The target is the multi PDZ domain protein 1-like protein from Psoroptidia.

Target sequence: MMVVMMMMMMMILEQNSTKIIELYKGPNGFGFSIVGGYESMHGNLPICVSKIIPNGSASIDGRLQKGDILLTVNGIDLNGLTHDEVVDILKNIDGECQLLILNGR

Starting binder: DSEALKELIKKIIEKNKEFAKENNVRLLIKFKKEGDEYSLRFYFIKRKDGGATAITIRIFLSEELVKEIGLDEDFFSEPGVLFLDDD

Predicted complex (target, then binder):
């Protein structure tokens, strides 16, 4: 009975690696939003890009995409930080930020 | 039936969470729409020398199945699955 409907569970096993991109801060920040981070209910969730703001720095650059996993900002490891702590780090950067990202496709 | 399939999906999520915990790797789980199909994606992330790698498992689900059994944001919120259903 598990397969009465056409339920094709195809599992694809991939290995993704990181890349570094550089973004420049615009009038409205770097032009992306994040979700994830440490929280009491679900623990130490990775930081993930939730939105690329149209016409913002990330959008114009084109390399950062919704779903990408953010590992470091200017060499600062984001592991274990809360959402708000990561937002504060990004807000306090003037000029260029260097992002270590893992393709989240 | 739809409740049995929902329970199967919950068990898959829980088993992968257990695997990640047992192996001391970080796990990100996303539910994402790709054109006319949906996928449940597991990213097992391990840091190494200046970067990281992830092994990714994707389970593809048809739009018909997703709608028929009710795989929505409420269903995924309890297990902490990131819901990304449109760009």
């Amino acid at each position: 009975m598990m397969v009465v409907m056409m339920m094709m569970m195809m599992m694809i096993l991939e290995q993704n690696s990181t890349k570094i991109i550089e973004l420049y801060k615009g009038p409205n920040g770097f032009g992306f939003s994040i979700v994830g981070g440490y929280e009491s209910m679900h623990g130490n969730l990775p930081i993930c890009v939730s939105k690329i703001i149209p016409n913002g720095s990330a959008s114009i650059d084109g390399r950062l995409q919704k779903g990408d996993i953010l590992l470091t900002v200017n060499g600062i490891d984001l592991n274990g930080l809360t959402h708000d702590e990561v937002v504060d780090i990004l807000k306090n950067i003037d000029g260029e930020c260097q992002l270590l990202i893992l393709n989240g496709r | 039936d739809s409740e049995a399939l929902k329970e199967l999906i919950k068990k898959i999520i829980e088993k992968n969470k257990e695997f990640a915990k047992e192996n001391n790797v970080r796990l990100l789980i996303k539910f994402k729409k790709e054109g006319d199909e949906y996928s449940l994606r597991f990213y097992f992330i391990k840091r190494k020398d200046g970067g990281a790698t992830a092994i990714t498992i994707r389970i593809f689900l048809s739009e018909e199945l997703v709608k028929e059994i009710g795989l929505d944001e409420d269903f995924f919120s309890e297990p902490g699955v990131l819901f990304l259903d449109d760009d």

Every structure and outcome here comes from a predictive model, and no binding has been measured.

The first design, K32R/T53D/F60P, is a better predicted binder than the starting sequence and becomes the parent. On the binder's first strand, Lys32 has no steady contact, whereas Arg32 hydrogen-bonds to the backbone of target Lys66 and Gly104. On the third strand, Asp53 gives up the threonine's faint contacts, and Pro60 keeps the phenylalanine's packing on target Met10 but not on Ile12. The binder also shifts, bringing its Arg26 into a salt bridge with target Asp77. The new polar contacts may outweigh the lost packing, though no mutation can be credited alone.

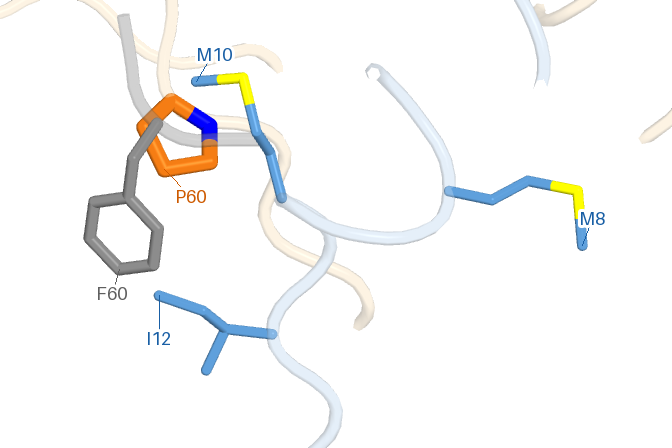
F60P near target Met8, Met10 and Ile12, with the old side chain in gray, the new one in orange and target residues in blue. Each close-up shows one of several predicted models, with close polar atoms joined by dashes; only those that persist from model to model count as bonds in the text.

R32I/R47T/L82A is a far poorer predicted binder, with no reliable placement on the target, and the parent stays. Isoleucine cannot make Arg32's side-chain hydrogen bonds, and threonine cannot replace the salt bridge from binder Arg47 to target Asp77. Leu82, on the fourth strand, packs against target Val35, Leu45, Pro46 and Cys48 in the parent. Alanine would leave much of that nonpolar patch uncovered, which plausibly contributes to the loss.

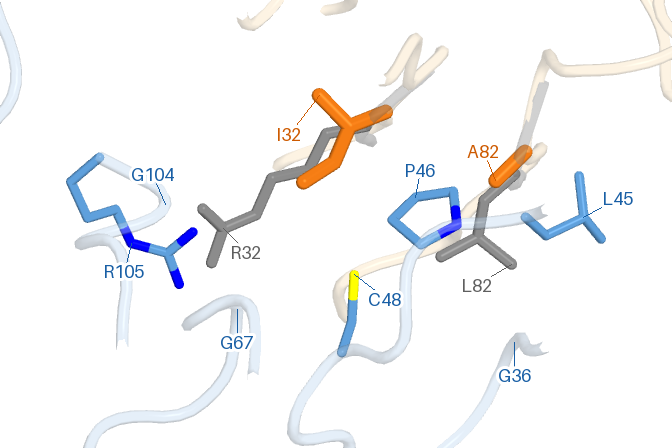
L82A and R32I, shown with target Leu45, Pro46, Cys48, Gly67 and Gly104.

With L8I/R58K/P79A, the design is a poorer predicted binder and is set aside. Lys58 preserves the backbone pairing with target Ile12 but loses the arginine's packing on it. Ile8, in the first helix, no longer rests on target Val3, Val4 and Met7, and Ala79 lets go of target His42. These chemically modest changes each remove packing, and the losses may add up.

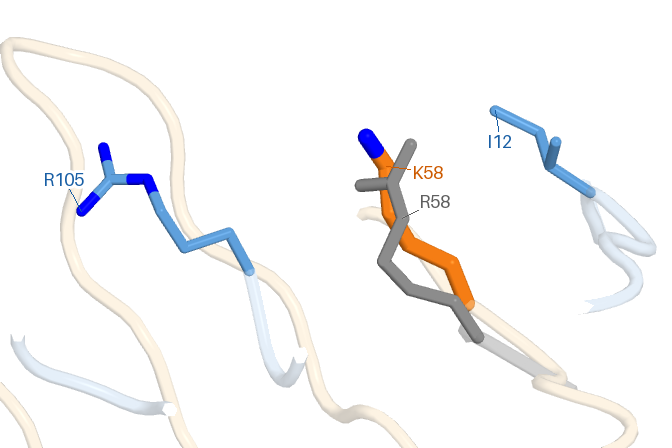
R58K beside target Ile12 and Arg105.

L84I alone also gives a poorer predicted binder, so the parent is unchanged. This fourth-strand side chain trades glancing contact with target Val35 and Gly67 for an equally light touch on Cys48. Nearby, binder Leu82 stops packing on target Leu45, and binder Asp86 on target Lys66. Isoleucine branches closer to the backbone than leucine and may disturb how its neighbors sit.

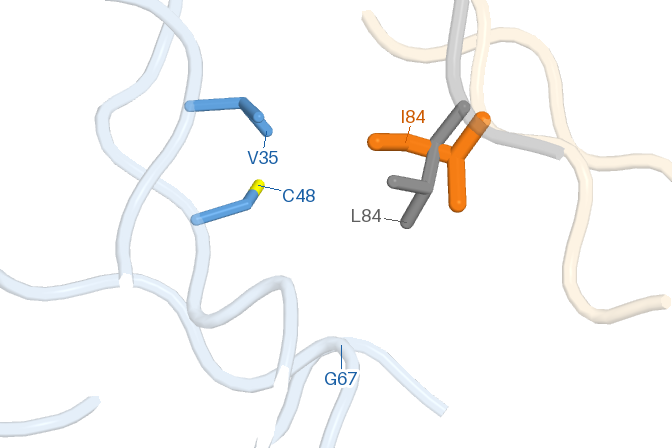
L84I among target Val35, Cys48 and Gly67.

I29L/A54K yields a poorer predicted binder and is dropped. Leu29 loses a marginal contact with target Pro46. Lys54 still packs on target Leu102 and adds a salt bridge to Glu14 and a hydrogen bond to the Asn103 backbone, but its own backbone now pairs with target Glu14 instead of Asn16. The binder moves, and its Arg26 parts from target Asp77. The long lysine may be gaining contacts at the expense of the original strand alignment.

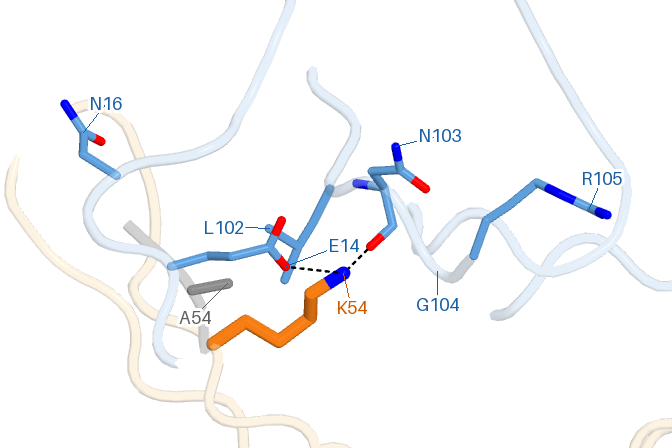
A54K with target Glu14, Asn16, Leu102 and Asn103.

L28Y/I55L/S77A is a far better predicted binder and takes over as parent. On the first strand, Leu28 packs only on target Pro46, while Tyr28 also covers Ile69 and hydrogen-bonds to Asn79. A ring tipped with a hydroxyl suits a nonpolar patch with a polar rim, making this the likeliest contributor, although it is not tested alone. Leu55 packs on target Leu13 as isoleucine did, and Ala77 packs on target His42 where serine made a backbone hydrogen bond.

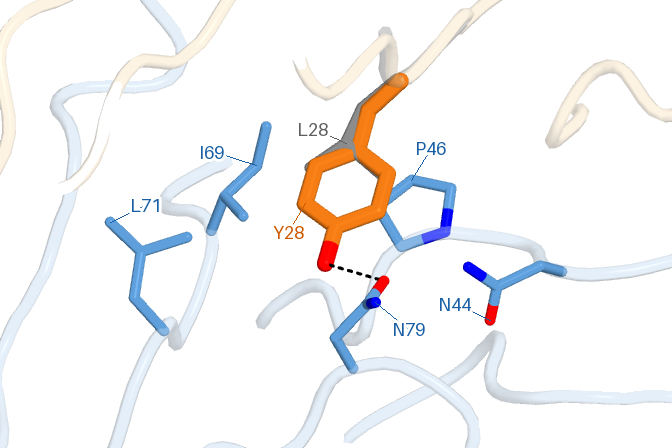
L28Y against target Pro46, Ile69 and Asn79.

The single mutation D86L makes a better predicted binder and is carried forward. Near the binder's C-terminus, Leu86 retains the aspartate's backbone hydrogen bond and packing with target Lys66, and extends the packing to Gly67. Binder Leu84 also settles onto target Cys48, although binder Arg32 loses its bond to Lys66. The position appears to benefit more from nonpolar contact than from a negative charge, even beside a lysine.

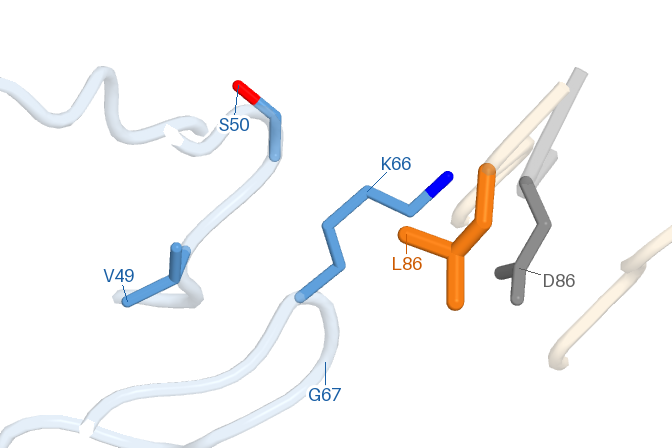
D86L next to target Lys66 and Gly67.

R32G/R41H/G50S is an equally good predicted binder, or nearly so, and the parent is retained. Gly32 loses the hydrogen bond to target Gly104, and His41, on the second strand, only brushes Gly104 and Arg105, whose backbones the arginine bonded. Ser50, in a loop, remains peripheral. Meanwhile, binder Glu34 forms a salt bridge with target Arg105, and binder Tyr43 bonds to Gly104. Neither arginine seems essential, perhaps because neighbors can compensate.

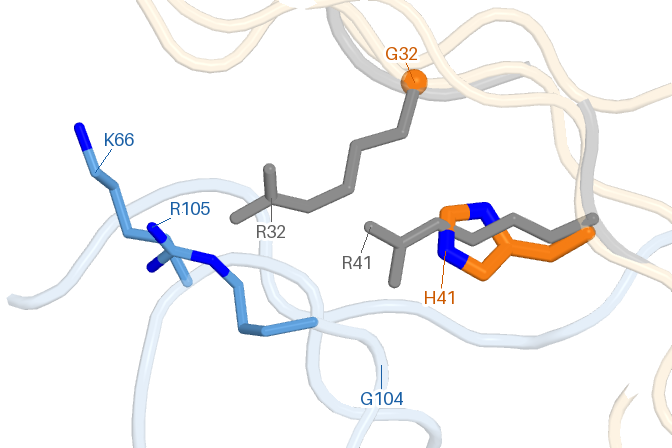
R41H and R32G near target Lys66, Gly104 and Arg105.

A poorer predicted binder results from I12V/G51E/L86F, which is not kept. Val12 loses a faint contact with target Met7, and Glu51 only grazes target Thr18 and Leu100, as glycine did. Phe86 still packs on target Lys66 and Gly67 but lacks the backbone hydrogen bond to Lys66. The bulkier ring may displace the binder's tail, though the other mutations could share responsibility.

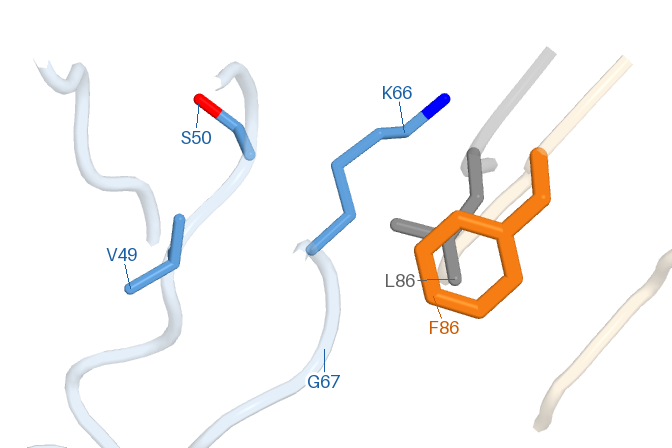
L86F beside target Lys66 and Gly67.

R32F/L61Y/E78K is a far poorer predicted binder, and the parent stands. The model finds no convincing complex. Phenylalanine cannot supply Arg32's hydrogen bond to target Gly104, but the glycine variant tolerates that loss. In the parent, binder Leu61 and Glu78 scarcely meet target Met7 and His42, respectively. Added bulk or the charge reversal could matter, but the contacts do not explain so large a drop.

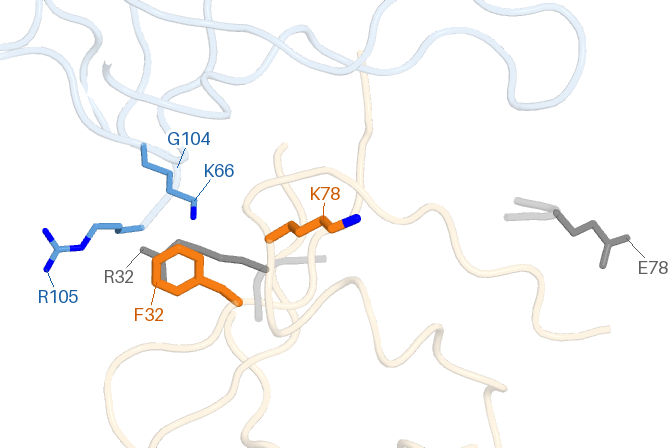
R32F and E78K, shown with target Lys66, Gly104 and Arg105.

Y28Q/I29M/I57A, too, is a far poorer predicted binder and is discarded, having no dependable binding position. Glutamine can hydrogen-bond but lacks the ring that Tyr28 lays across target Pro46 and Ile69. Binder Ile29 and Ile57 touch the target only lightly in the parent, so replacing them may instead weaken the binder's own sheet.

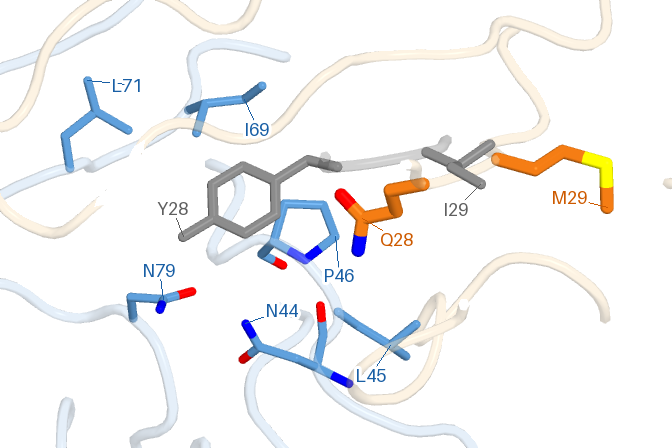
Y28Q and I29M laid onto the parent's pose, near target Pro46, Ile69 and Asn79.

R32Q/A54S produces a better predicted binder, which becomes the parent. Gln32 keeps the hydrogen bond to target Gly104 without a positive charge. Ser54, unlike the earlier lysine, preserves the backbone pairing with target Asn16 while packing on Leu102. The new contacts are with target Arg105, which forms a salt bridge with binder Glu34 and packs against binder Leu86, now off Gly67. That bridge also appears in the Gly32 design, suggesting that removing Arg32 helps Arg105 approach.

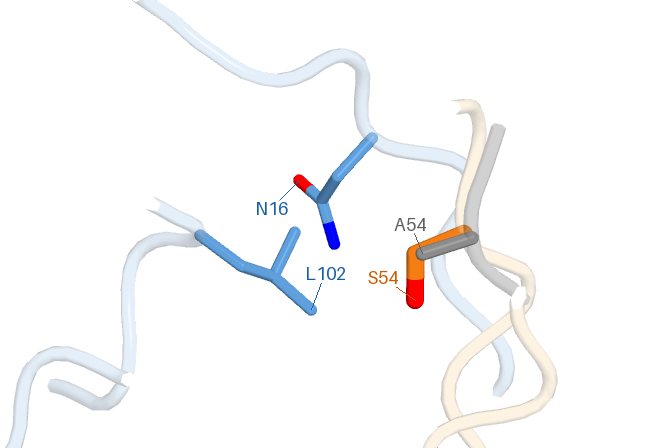
A54S alongside target Asn16 and Leu102.

G50Y/A52T/G80V is a far poorer predicted binder that the model cannot place with confidence, so it is rejected. In the parent, Ala52 pairs its backbone with target Thr18, while loop residues Gly50 and Gly80 lie lightly against target Ile20 and Leu100, and His42 and Leu45, respectively. Larger side chains could crowd these spots or restrict the loops, and branched threonine could disturb the pairing.

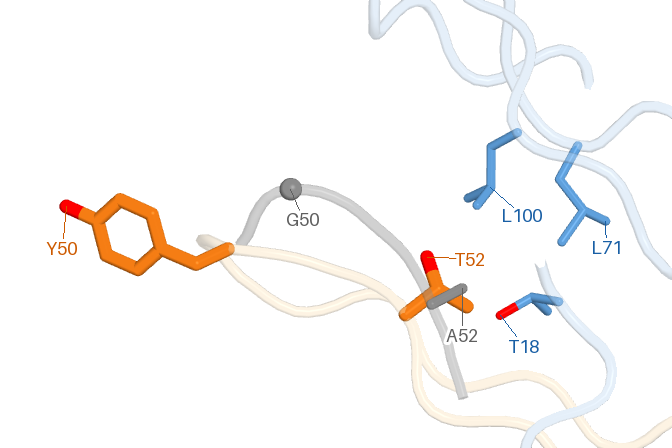
A52T and G50Y near target Thr18, Leu71 and Leu100.

R47F/L55I is neither a clearly better nor a clearly poorer predicted binder, and the parent remains. Phe47 exchanges the salt bridge with target Asp77 for packing on Leu71, which binder Tyr28 now also reaches. Ile55 packs on target Leu13 just as leucine does. Nonpolar contact seems to offset the lost charge pair.

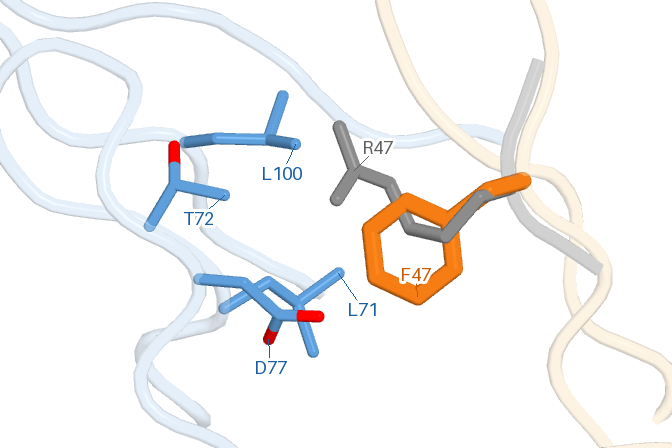
R47F with target Leu71 and Asp77.

T56K/G80K gives a far poorer predicted binder, without a trustworthy docked structure, and is not adopted. Binder Thr56 pairs its backbone with target Glu14. Lysine might complement that acid, but it favors a strand less than threonine does. Gly80 is replaced in both this design and the far poorer one containing Val80, hinting that the loop beside target His42 needs glycine, though neither design isolates it.

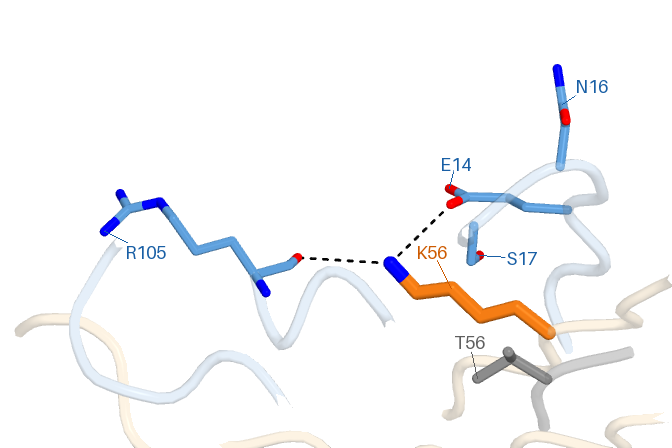
T56K near target Glu14, Asn16 and Arg105.

I45L/I59K is likewise a far poorer predicted binder with no credible placement, leaving the parent in place. Ile45, on the second strand, packs on target Leu102, and Ile59, on the third, packs on target Met11. Leucine changes the shape of one contact and lysine brings charge to the other. Both replace strand-favoring isoleucines, so the sheet itself may suffer.

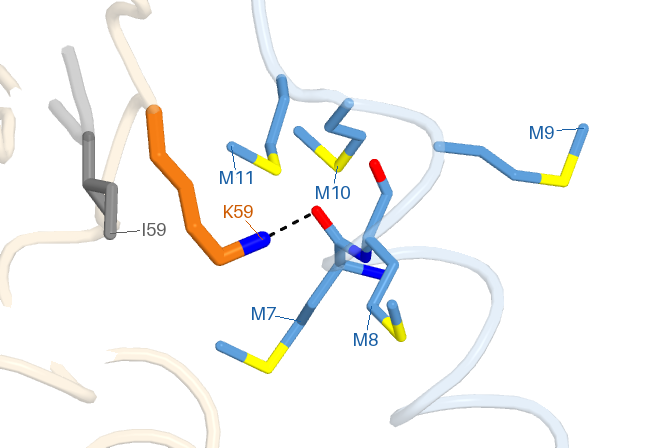
I59K beside target Met9, Met10 and Met11.

The best design overall carries L28Y/K32Q/T53D/A54S/I55L/F60P/S77A/D86L. It is a far better predicted binder than the starting sequence, with a confidently modelled interface.

Final binder: DSEALKELIKKIIEKNKEFAKENNVRLYIKFQKEGDEYSLRFYFIKRKDGGADSLTIRIPLSEELVKEIGLDEDFFAEPGVLFLDLD

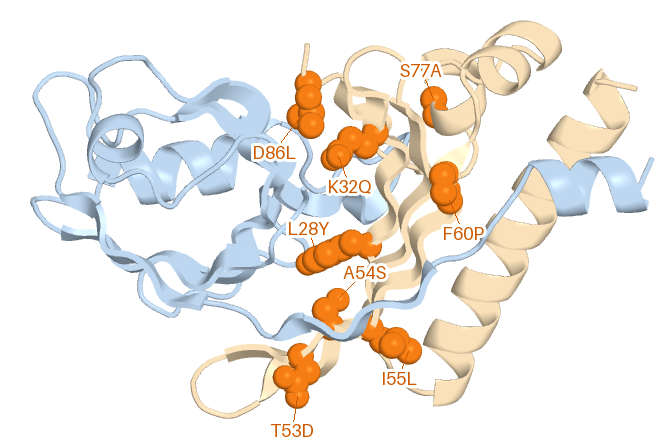
The whole final complex, with the target in pale blue, the binder in pale orange and side chains that differ from the start as orange spheres.

The predictions favor a binder whose third strand pairs through positions 52, 54, 56 and 58 with target Thr18, Asn16, Glu14 and Ile12. The preferred side chains are small at 52 and 54, threonine at 56 and arginine at 58, with leucine or isoleucine at 55 and isoleucine at 59 covering target Leu13 and Met11.

On the rest of the binder, they favor Tyr28 over target Pro46, Ile69 and Asn79, Tyr43 and Ile45 against target Leu102, and Leu82 on the patch around target Cys48, with leucines at 84 and 86. Polar side chains suit the target's C-terminus, where binder Lys30, Gln32 and Arg41 bond to the Gly104 backbone and Glu34 pairs with Arg105. Binder Arg26 and Arg47 meet target Asp77, although phenylalanine is tolerated at 47.

The clearest change to avoid is isoleucine at 84. On the weaker evidence of combined mutations, the predictions also argue against shrinking Leu82, removing the ring at 28, placing lysine at 54, 56 or 59, using bulky nonpolar residues at 32 or an aromatic one at 86, and replacing Gly80.